Designing a minibinder for a Nitrospira HEAT repeat protein

Oily side chains benefit from being covered, while charged ones resist losing water unless they find a partner. The site considered here, on a HEAT repeat domain-containing protein from an unclassified Nitrospira, mixes both kinds on a largely helical surface. Every structure and binding effect below is computed, not measured.

The target sequence: MVLPLLAKLQDSKTDWIVLTEVAWALGKIPDKRSIQPLYDLDKKLQAIRDPDSAMLKRLKEAVFWAIKQCDTWDQFR

The starting binder, 86 residues long: SREAAARAIKAMIAGMSPRALRSLAIDFRIFAKYSPNFPSKEDLTEIEDDEELRAALQRVVDEASEDGLDNIDMAARMDIEEDANQ

Predicted complex (target, then binder):
């Protein structure tokens, strides 16, 4: 379950709508293996300067939330 | 502008419940490890008094870069929404 989602997350051709769905799914299935890939994606998104993009904002929120879930779960597992 | 964003975020923090404030402090702890633009490595979760925590968060907002403010804004809005859904 997690590994196919991570493959999609790390695929450079995955569009932002699908990435958003994948990020939400990874947060619902918290797993420590997701933390570094989600963080890598957040880092790439932080470098994009597009303040008017609602799609970018939603993707950042999904990634942010997913990191929070995975990190919290790993600390208390 | 940075100043206008900071003012708006401070207004959000002024209105946050103690529960939302604690969530925001936890967000800072988590993202200090991973995000170059998240503004503080200080462990705000160690501040026991809610009003001291509120003031510390507002001070962080005053000192944050524009990119840091974007991250705080996102985190605060999500924490407020989650608290409201309780």
């Amino acid at each position: 379950m997690v590994l196919p989602l991570l493959a999609k997350l790390q695929d450079s051709k995955t569009d932002w709508i699908v990435l958003t769905e994948v990020a939400w799914a990874l947060g619902k299935i918290p797993d420590k293996r997701s933390i570094q890939p989600l963080y890598d994606l957040d880092k790439k998104l932080q470098a994009i300067r597009d303040p008017d993009s609602a799609m970018l904002k939603r993707l950042k929120e999904a990634v942010f939330w997913a990191i929070k879930q995975c990190d919290t779960w790993d600390q208390f597992r | 502008s940075r100043e206008a964003a900071a003012r708006a975020i401070k207004a959000m923090i002024a209105g946050m419940s103690p529960r939302a404030l604690r969530s925001l402090a936890i967000d800072f702890r988590i993202f200090a490890k991973y995000s170059p633009n998240f503004p503080s490595k200080e462990d705000l979760t160690e501040i026991e008094d809610d009003e001291e925590l509120r003031a510390a968060l507002q001070r962080v907002v005053d000192e944050a870069s524009e990119d840091g403010l974007d991250n705080i804004d996102m985190a605060a809005r999500m924490d407020i929404e989650e608290d409201a859904n309780q």

The binder presents helices 2 and 4 to the target. Each candidate carries mutations in the template, meaning the best binder so far.

Does Met78His weaken or strengthen the binder's predicted grip? Result: It weakens it greatly. Met78, in helix 4, packs against the target's Glu61, Phe64 and Trp65, whereas the histidine candidate has no reliable pose. A shorter, more polar ring probably suits this aromatic patch less well than a flexible, oily chain.

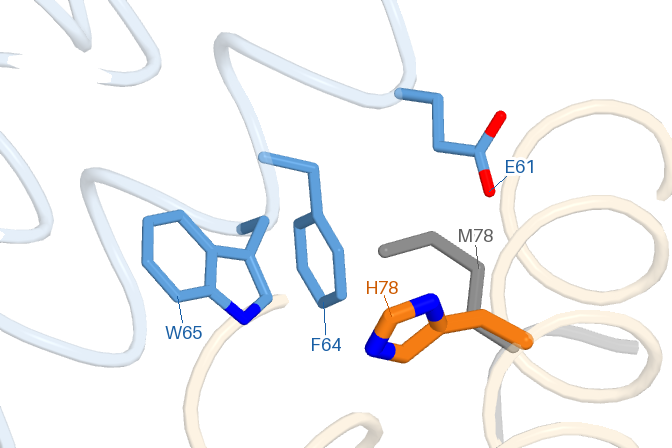
Met78His beside target Glu61, Phe64 and Trp65, with the old side chain gray, the new one orange and target residues blue. Here and below, any dashes link polar atoms that lie close in one sampled model; the text follows the consensus of the predictions, so the two can differ.

In what direction, if any, does Phe31Asn move predicted binding? Result: Downward. Phe31, in helix 2, rests against the target's Phe64, and with asparagine the placement becomes uncertain. A small amide likely cannot replace that aromatic packing.

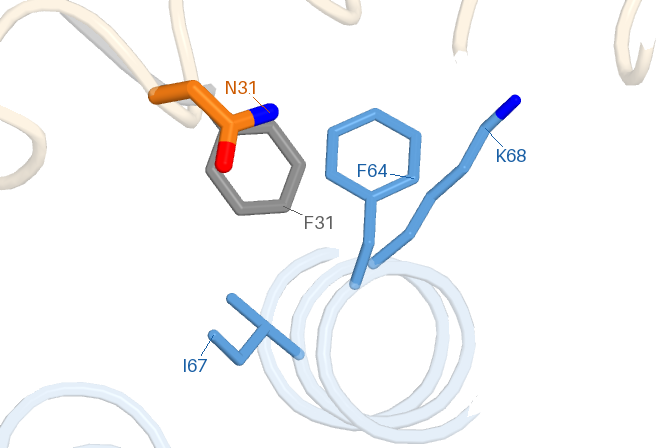
Phe31Asn with target Phe64, Ile67 and Lys68.

Where does Ala64Ser stand relative to the template in modelled binding? Result: Ahead, so it becomes the template. Neither alanine nor serine at this binder loop position holds a steady target contact, so the contacts leave the gain unexplained.

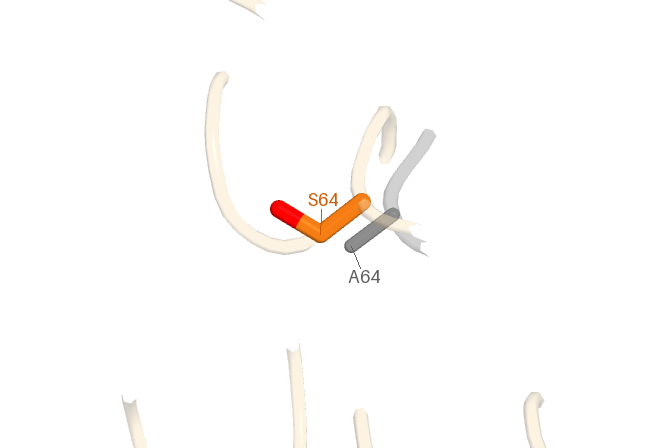
Ala64Ser, with no target residue near enough to draw.

Does Phe31Pro enhance predicted binding? Result: No, it reduces it sharply. The ring that meets target Phe64 is removed, and no trustworthy pose remains. Proline also lacks the backbone NH that a helix relies on, so it may distort helix 2.

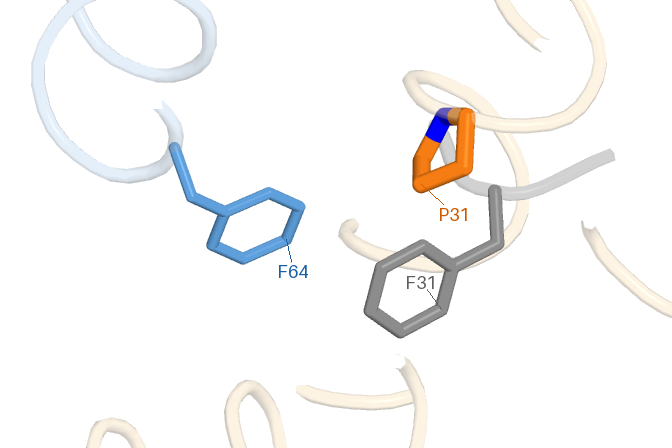
Phe31Pro with target Phe64.

Does Ala75Tyr/Met78Ala do anything to predicted binding? Result: Yes, it weakens it greatly. Both helix 4 residues touch target Phe64 in the template, but this candidate cannot be placed reliably. Tyrosine may crowd the interface, or alanine may leave a gap beside target Trp65; the pair does not separate these possibilities.

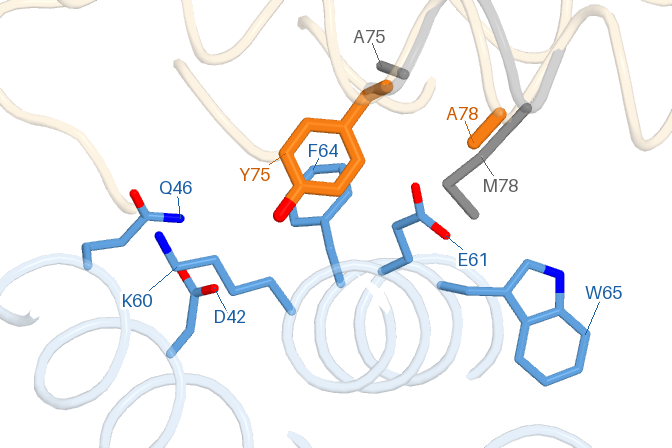
Ala75Tyr/Met78Ala amid target residues including Glu61, Phe64 and Trp65.

Does Arg29Tyr loosen or tighten the modelled grip? Result: It tightens it, and is carried forward. Arg29, in helix 2, only grazes the target's Gln75. Tyrosine hydrogen-bonds to that residue and packs against target Thr72 and Phe76, plausibly because it combines a broad ring with a polar tip. Nearby, binder Ser23 gains hydrogen bonds to target Lys68, and binder Ile26 reaches target Phe76.

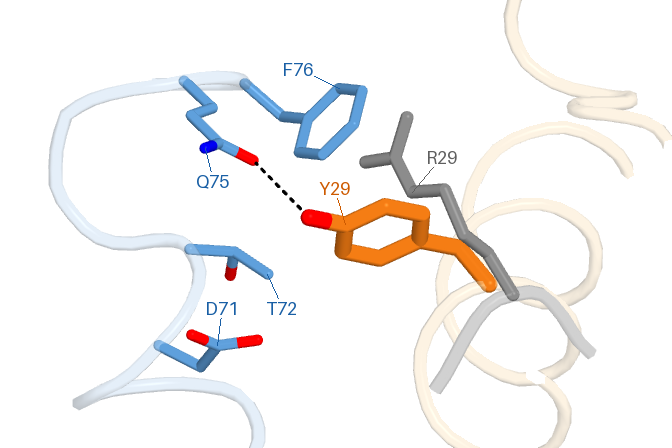
Arg29Tyr with target Asp71, Thr72, Gln75 and Phe76.

Which way, if any, does Leu24Phe/Tyr29Arg shift predicted binding? Result: Far downward. Binder position 24, in helix 2, has no steady contact either way. Arg29 keeps a hydrogen bond to target Gln75 and forms a salt bridge with target Asp71, but the tyrosine's packing disappears, as does that of binder Ile26 against target Lys68 and Phe76. Lost packing may outweigh the new charge pair, though Phe24 could share the blame.

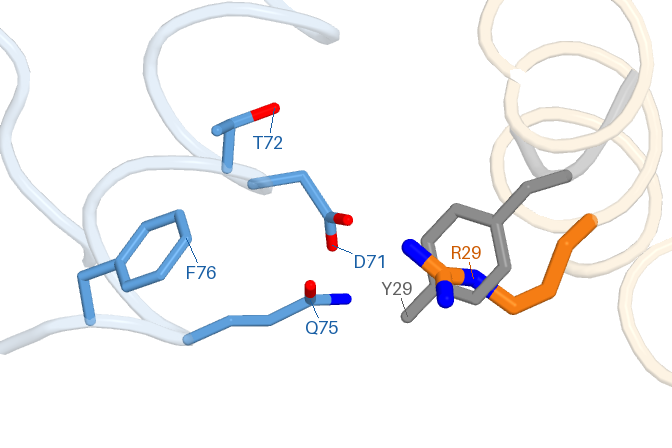
Tyr29Arg with target Asp71, Thr72, Gln75 and Phe76.

How does Phe31Leu/Met78Tyr compare with the template in predicted binding? Result: Far behind. Phe31 packs against target Phe64, and Met78 against target Glu61 and Trp65; with both replaced, the pose is uncertain. The smaller leucine, the bulkier tyrosine or both may spoil the fit.

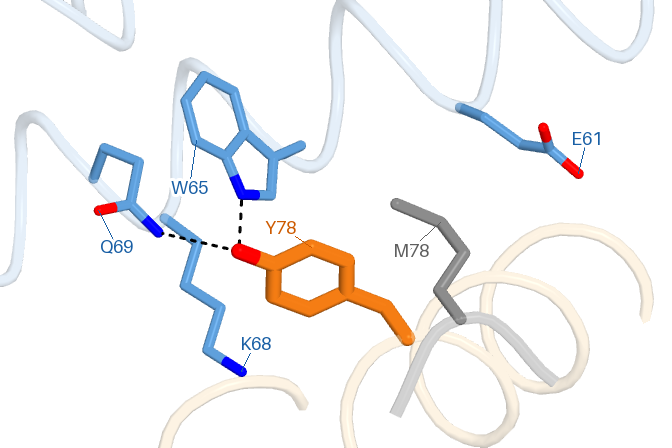
Met78Tyr with target Glu61, Trp65, Lys68 and Gln69.

Does Tyr29Ser/Tyr34His improve modelled binding? Result: No, it reduces it. Ser29 holds none of the tyrosine's contacts. Further along helix 2, His34 retains packing and a backbone hydrogen bond with target Tyr39, but gives up target Ile35, Ile67 and Asp71. Both side chains shrink and cover less surface, so either could contribute.

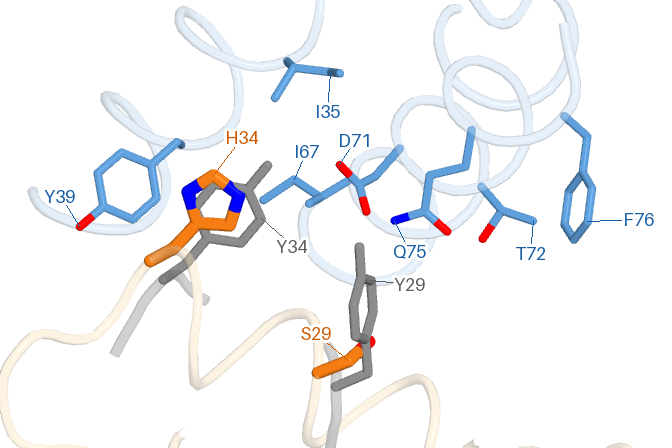
Tyr29Ser/Tyr34His with target residues including Tyr39, Ile67, Thr72 and Phe76.

Does Ile26Lys affect predicted binding at all? Result: Yes, it weakens it greatly. Ile26, in helix 2, packs against target Lys68 and Phe76. Lysine finds no steady partner, the binder shifts, and its Ser23 loses hold of target Lys68. A positive charge is probably unwelcome beside another lysine and an aromatic ring.

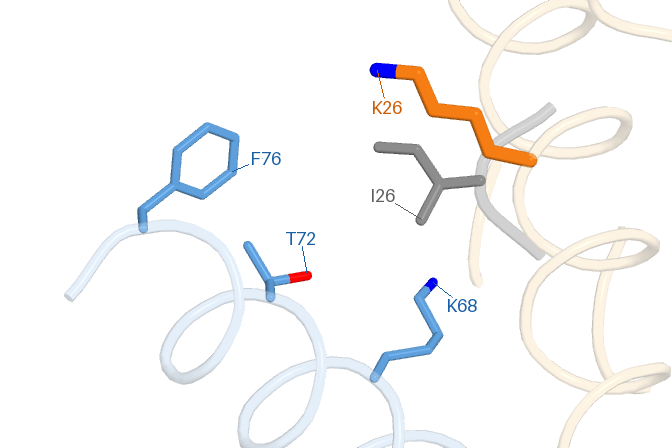
Ile26Lys with target Lys68, Thr72 and Phe76.

Does Glu82Thr weaken or strengthen the expected grip? Result: It weakens it. Glu82, in helix 4, merely brushes target Trp65, and threonine makes no lasting contact. So small a change in contacts hardly explains the drop, although the lost negative charge might matter.

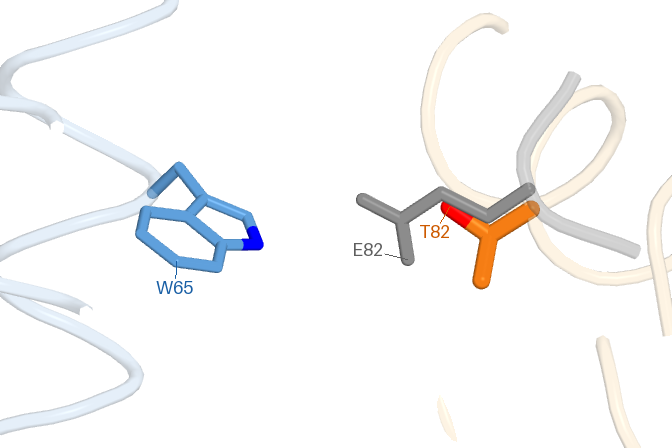
Glu82Thr with target Trp65.

In what direction, if any, does Glu82Lys move predicted binding? Result: Steeply downward. The glancing contact with target Trp65 gives way to an unreliable pose. Since reversing the charge costs more than removing it, the acid may help from a distance, perhaps by attracting target Lys68.

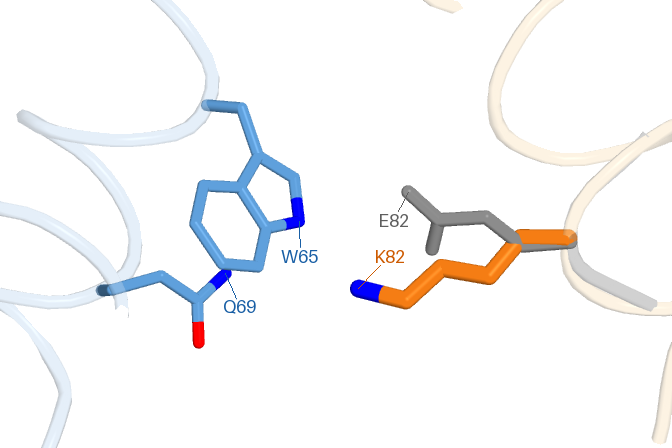
Glu82Lys laid onto the template's pose, with target Trp65 and Gln69.

Where does Asp67Gly stand against the template in computed binding? Result: About level, and the template is unchanged. Asp67, in helix 4, forms a salt bridge with Arg49 in a target loop, which glycine cannot do. That bridge seems dispensable, perhaps because water competes well for both charges.

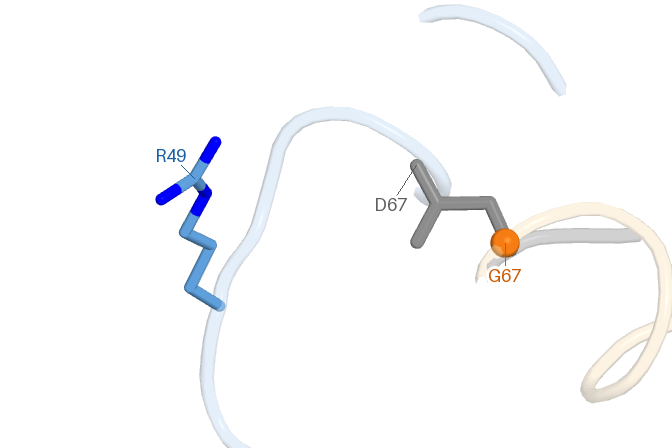
Asp67Gly with target Arg49.

Does Asn71Ile enhance predicted binding? Result: No, it reduces it greatly. Asn71, in helix 4, hydrogen-bonds to target Gln46, while the isoleucine candidate has no dependable pose. A branched hydrocarbon cannot supply that bond and may crowd the glutamine.

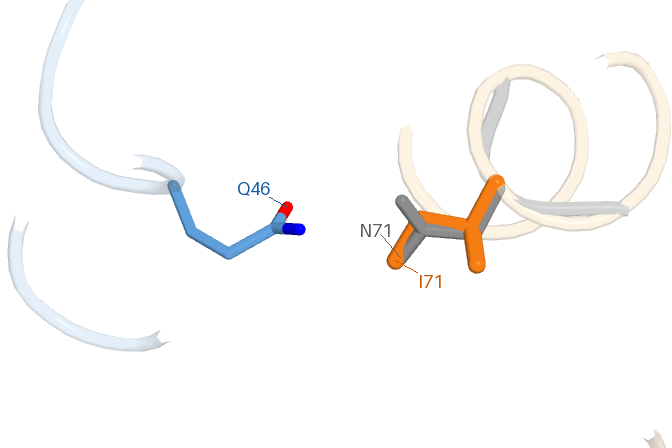
Asn71Ile laid onto the template's pose, with target Gln46.

Does Tyr29Arg/Met78Leu do anything to modelled binding? Result: Yes, it weakens it sharply. Arg29 scarcely reaches target Gln75, and binder Ser23 and Ile26 let go of target Lys68. Leu78 keeps target Glu61 but trades Trp65 for Phe64. Arginine has already fared worse than tyrosine at position 29, so leucine's own effect is unclear.

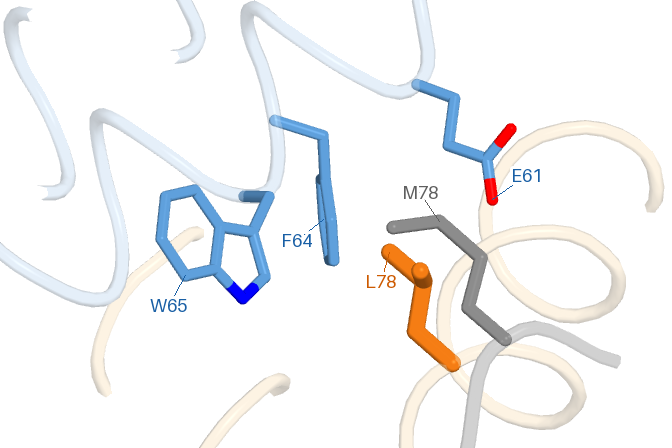
Met78Leu with target Glu61, Phe64 and Trp65.

Does Asp79Phe loosen or tighten the predicted grip? Result: It loosens it greatly. Asp79, in helix 4, forms a salt bridge with target Lys68, and with phenylalanine the binder cannot be placed confidently. The lysine lies among several binder side chains, so it may particularly need a countercharge; the ring's bulk could also interfere.

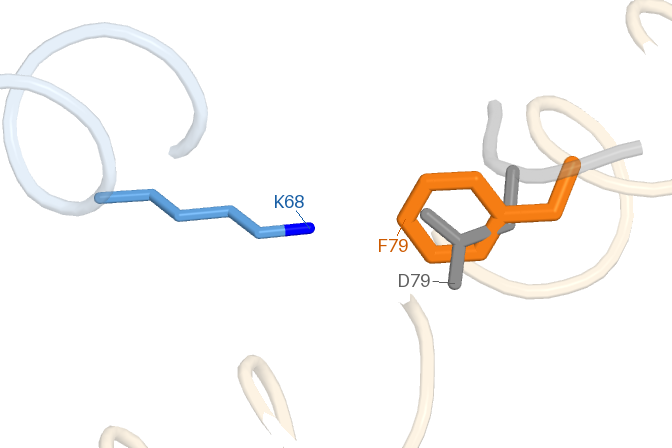
Asp79Phe laid onto the template's pose, with target Lys68.

Which way, if any, does Tyr34Leu/Ser35Arg move predicted binding? Result: Upward, and the pair enters the template. Leu34 still packs against target Tyr39 and Ile67, though contacts with target Ile35 and Asp71 and the backbone hydrogen bond are lost. In the adjoining binder loop, Ser35 has no steady partner, whereas Arg35 forms a salt bridge with target Asp42 and lies against target Gln46. That added reach is a plausible source of the gain, but neither mutation is tested alone.

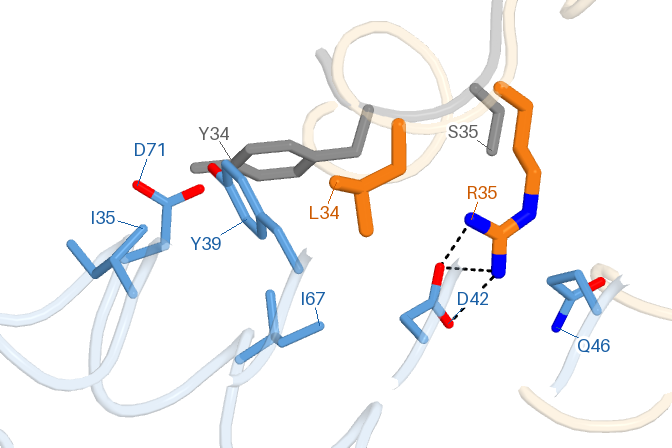
Tyr34Leu/Ser35Arg with target residues including Tyr39, Asp42, Gln46 and Ile67.

Where does Met78Phe stand relative to the template in predicted binding? Result: Far behind. Like methionine, phenylalanine packs against target Glu61 and Trp65, and it also reaches target Trp24. The contacts therefore do not explain the loss, though a rigid ring may fit less comfortably than a flexible chain.

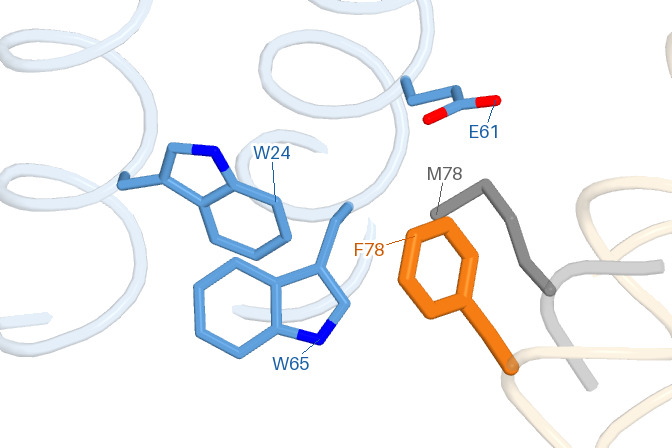
Met78Phe with target Trp24, Glu61 and Trp65.

The best design overall carries Arg29Tyr/Tyr34Leu/Ser35Arg/Ala64Ser. It is predicted to bind far better than the starting binder, with a confidently modelled interface.

Its sequence: SREAAARAIKAMIAGMSPRALRSLAIDFYIFAKLRPNFPSKEDLTEIEDDEELRAALQRVVDESSEDGLDNIDMAARMDIEEDANQ

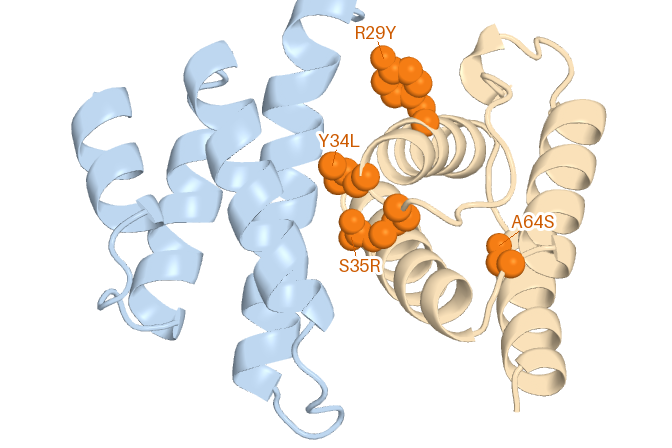
The final complex, with the target pale blue, the binder pale orange and side chains that differ from the start as orange spheres.

What does this target want from a binder? The predictions favor nonpolar cover for its aromatic residues: binder Phe31 against Phe64, Met78 against Trp65, and Ile26 against Phe76 and the chain of Lys68. Binder Ile30 and Met74 also pack against target Phe64, but are untested. At binder position 29, tyrosine is favored over arginine for meeting target Thr72 and Gln75.

Among polar contacts, the predictions favor binder Asp79 opposite target Lys68, Asn71 opposite target Gln46, and glutamate at binder position 82. Leu34 and Arg35 are favored as a pair, facing the target's Tyr39, Ile67 and Asp42. Binder Ser64 helps for no evident reason, while binder Asp67 appears optional.

The changes to avoid, on these predictions, are lysine at binder positions 26 or 82, asparagine or proline at 31, rings in place of Met78, and oily replacements for Asn71 or Asp79.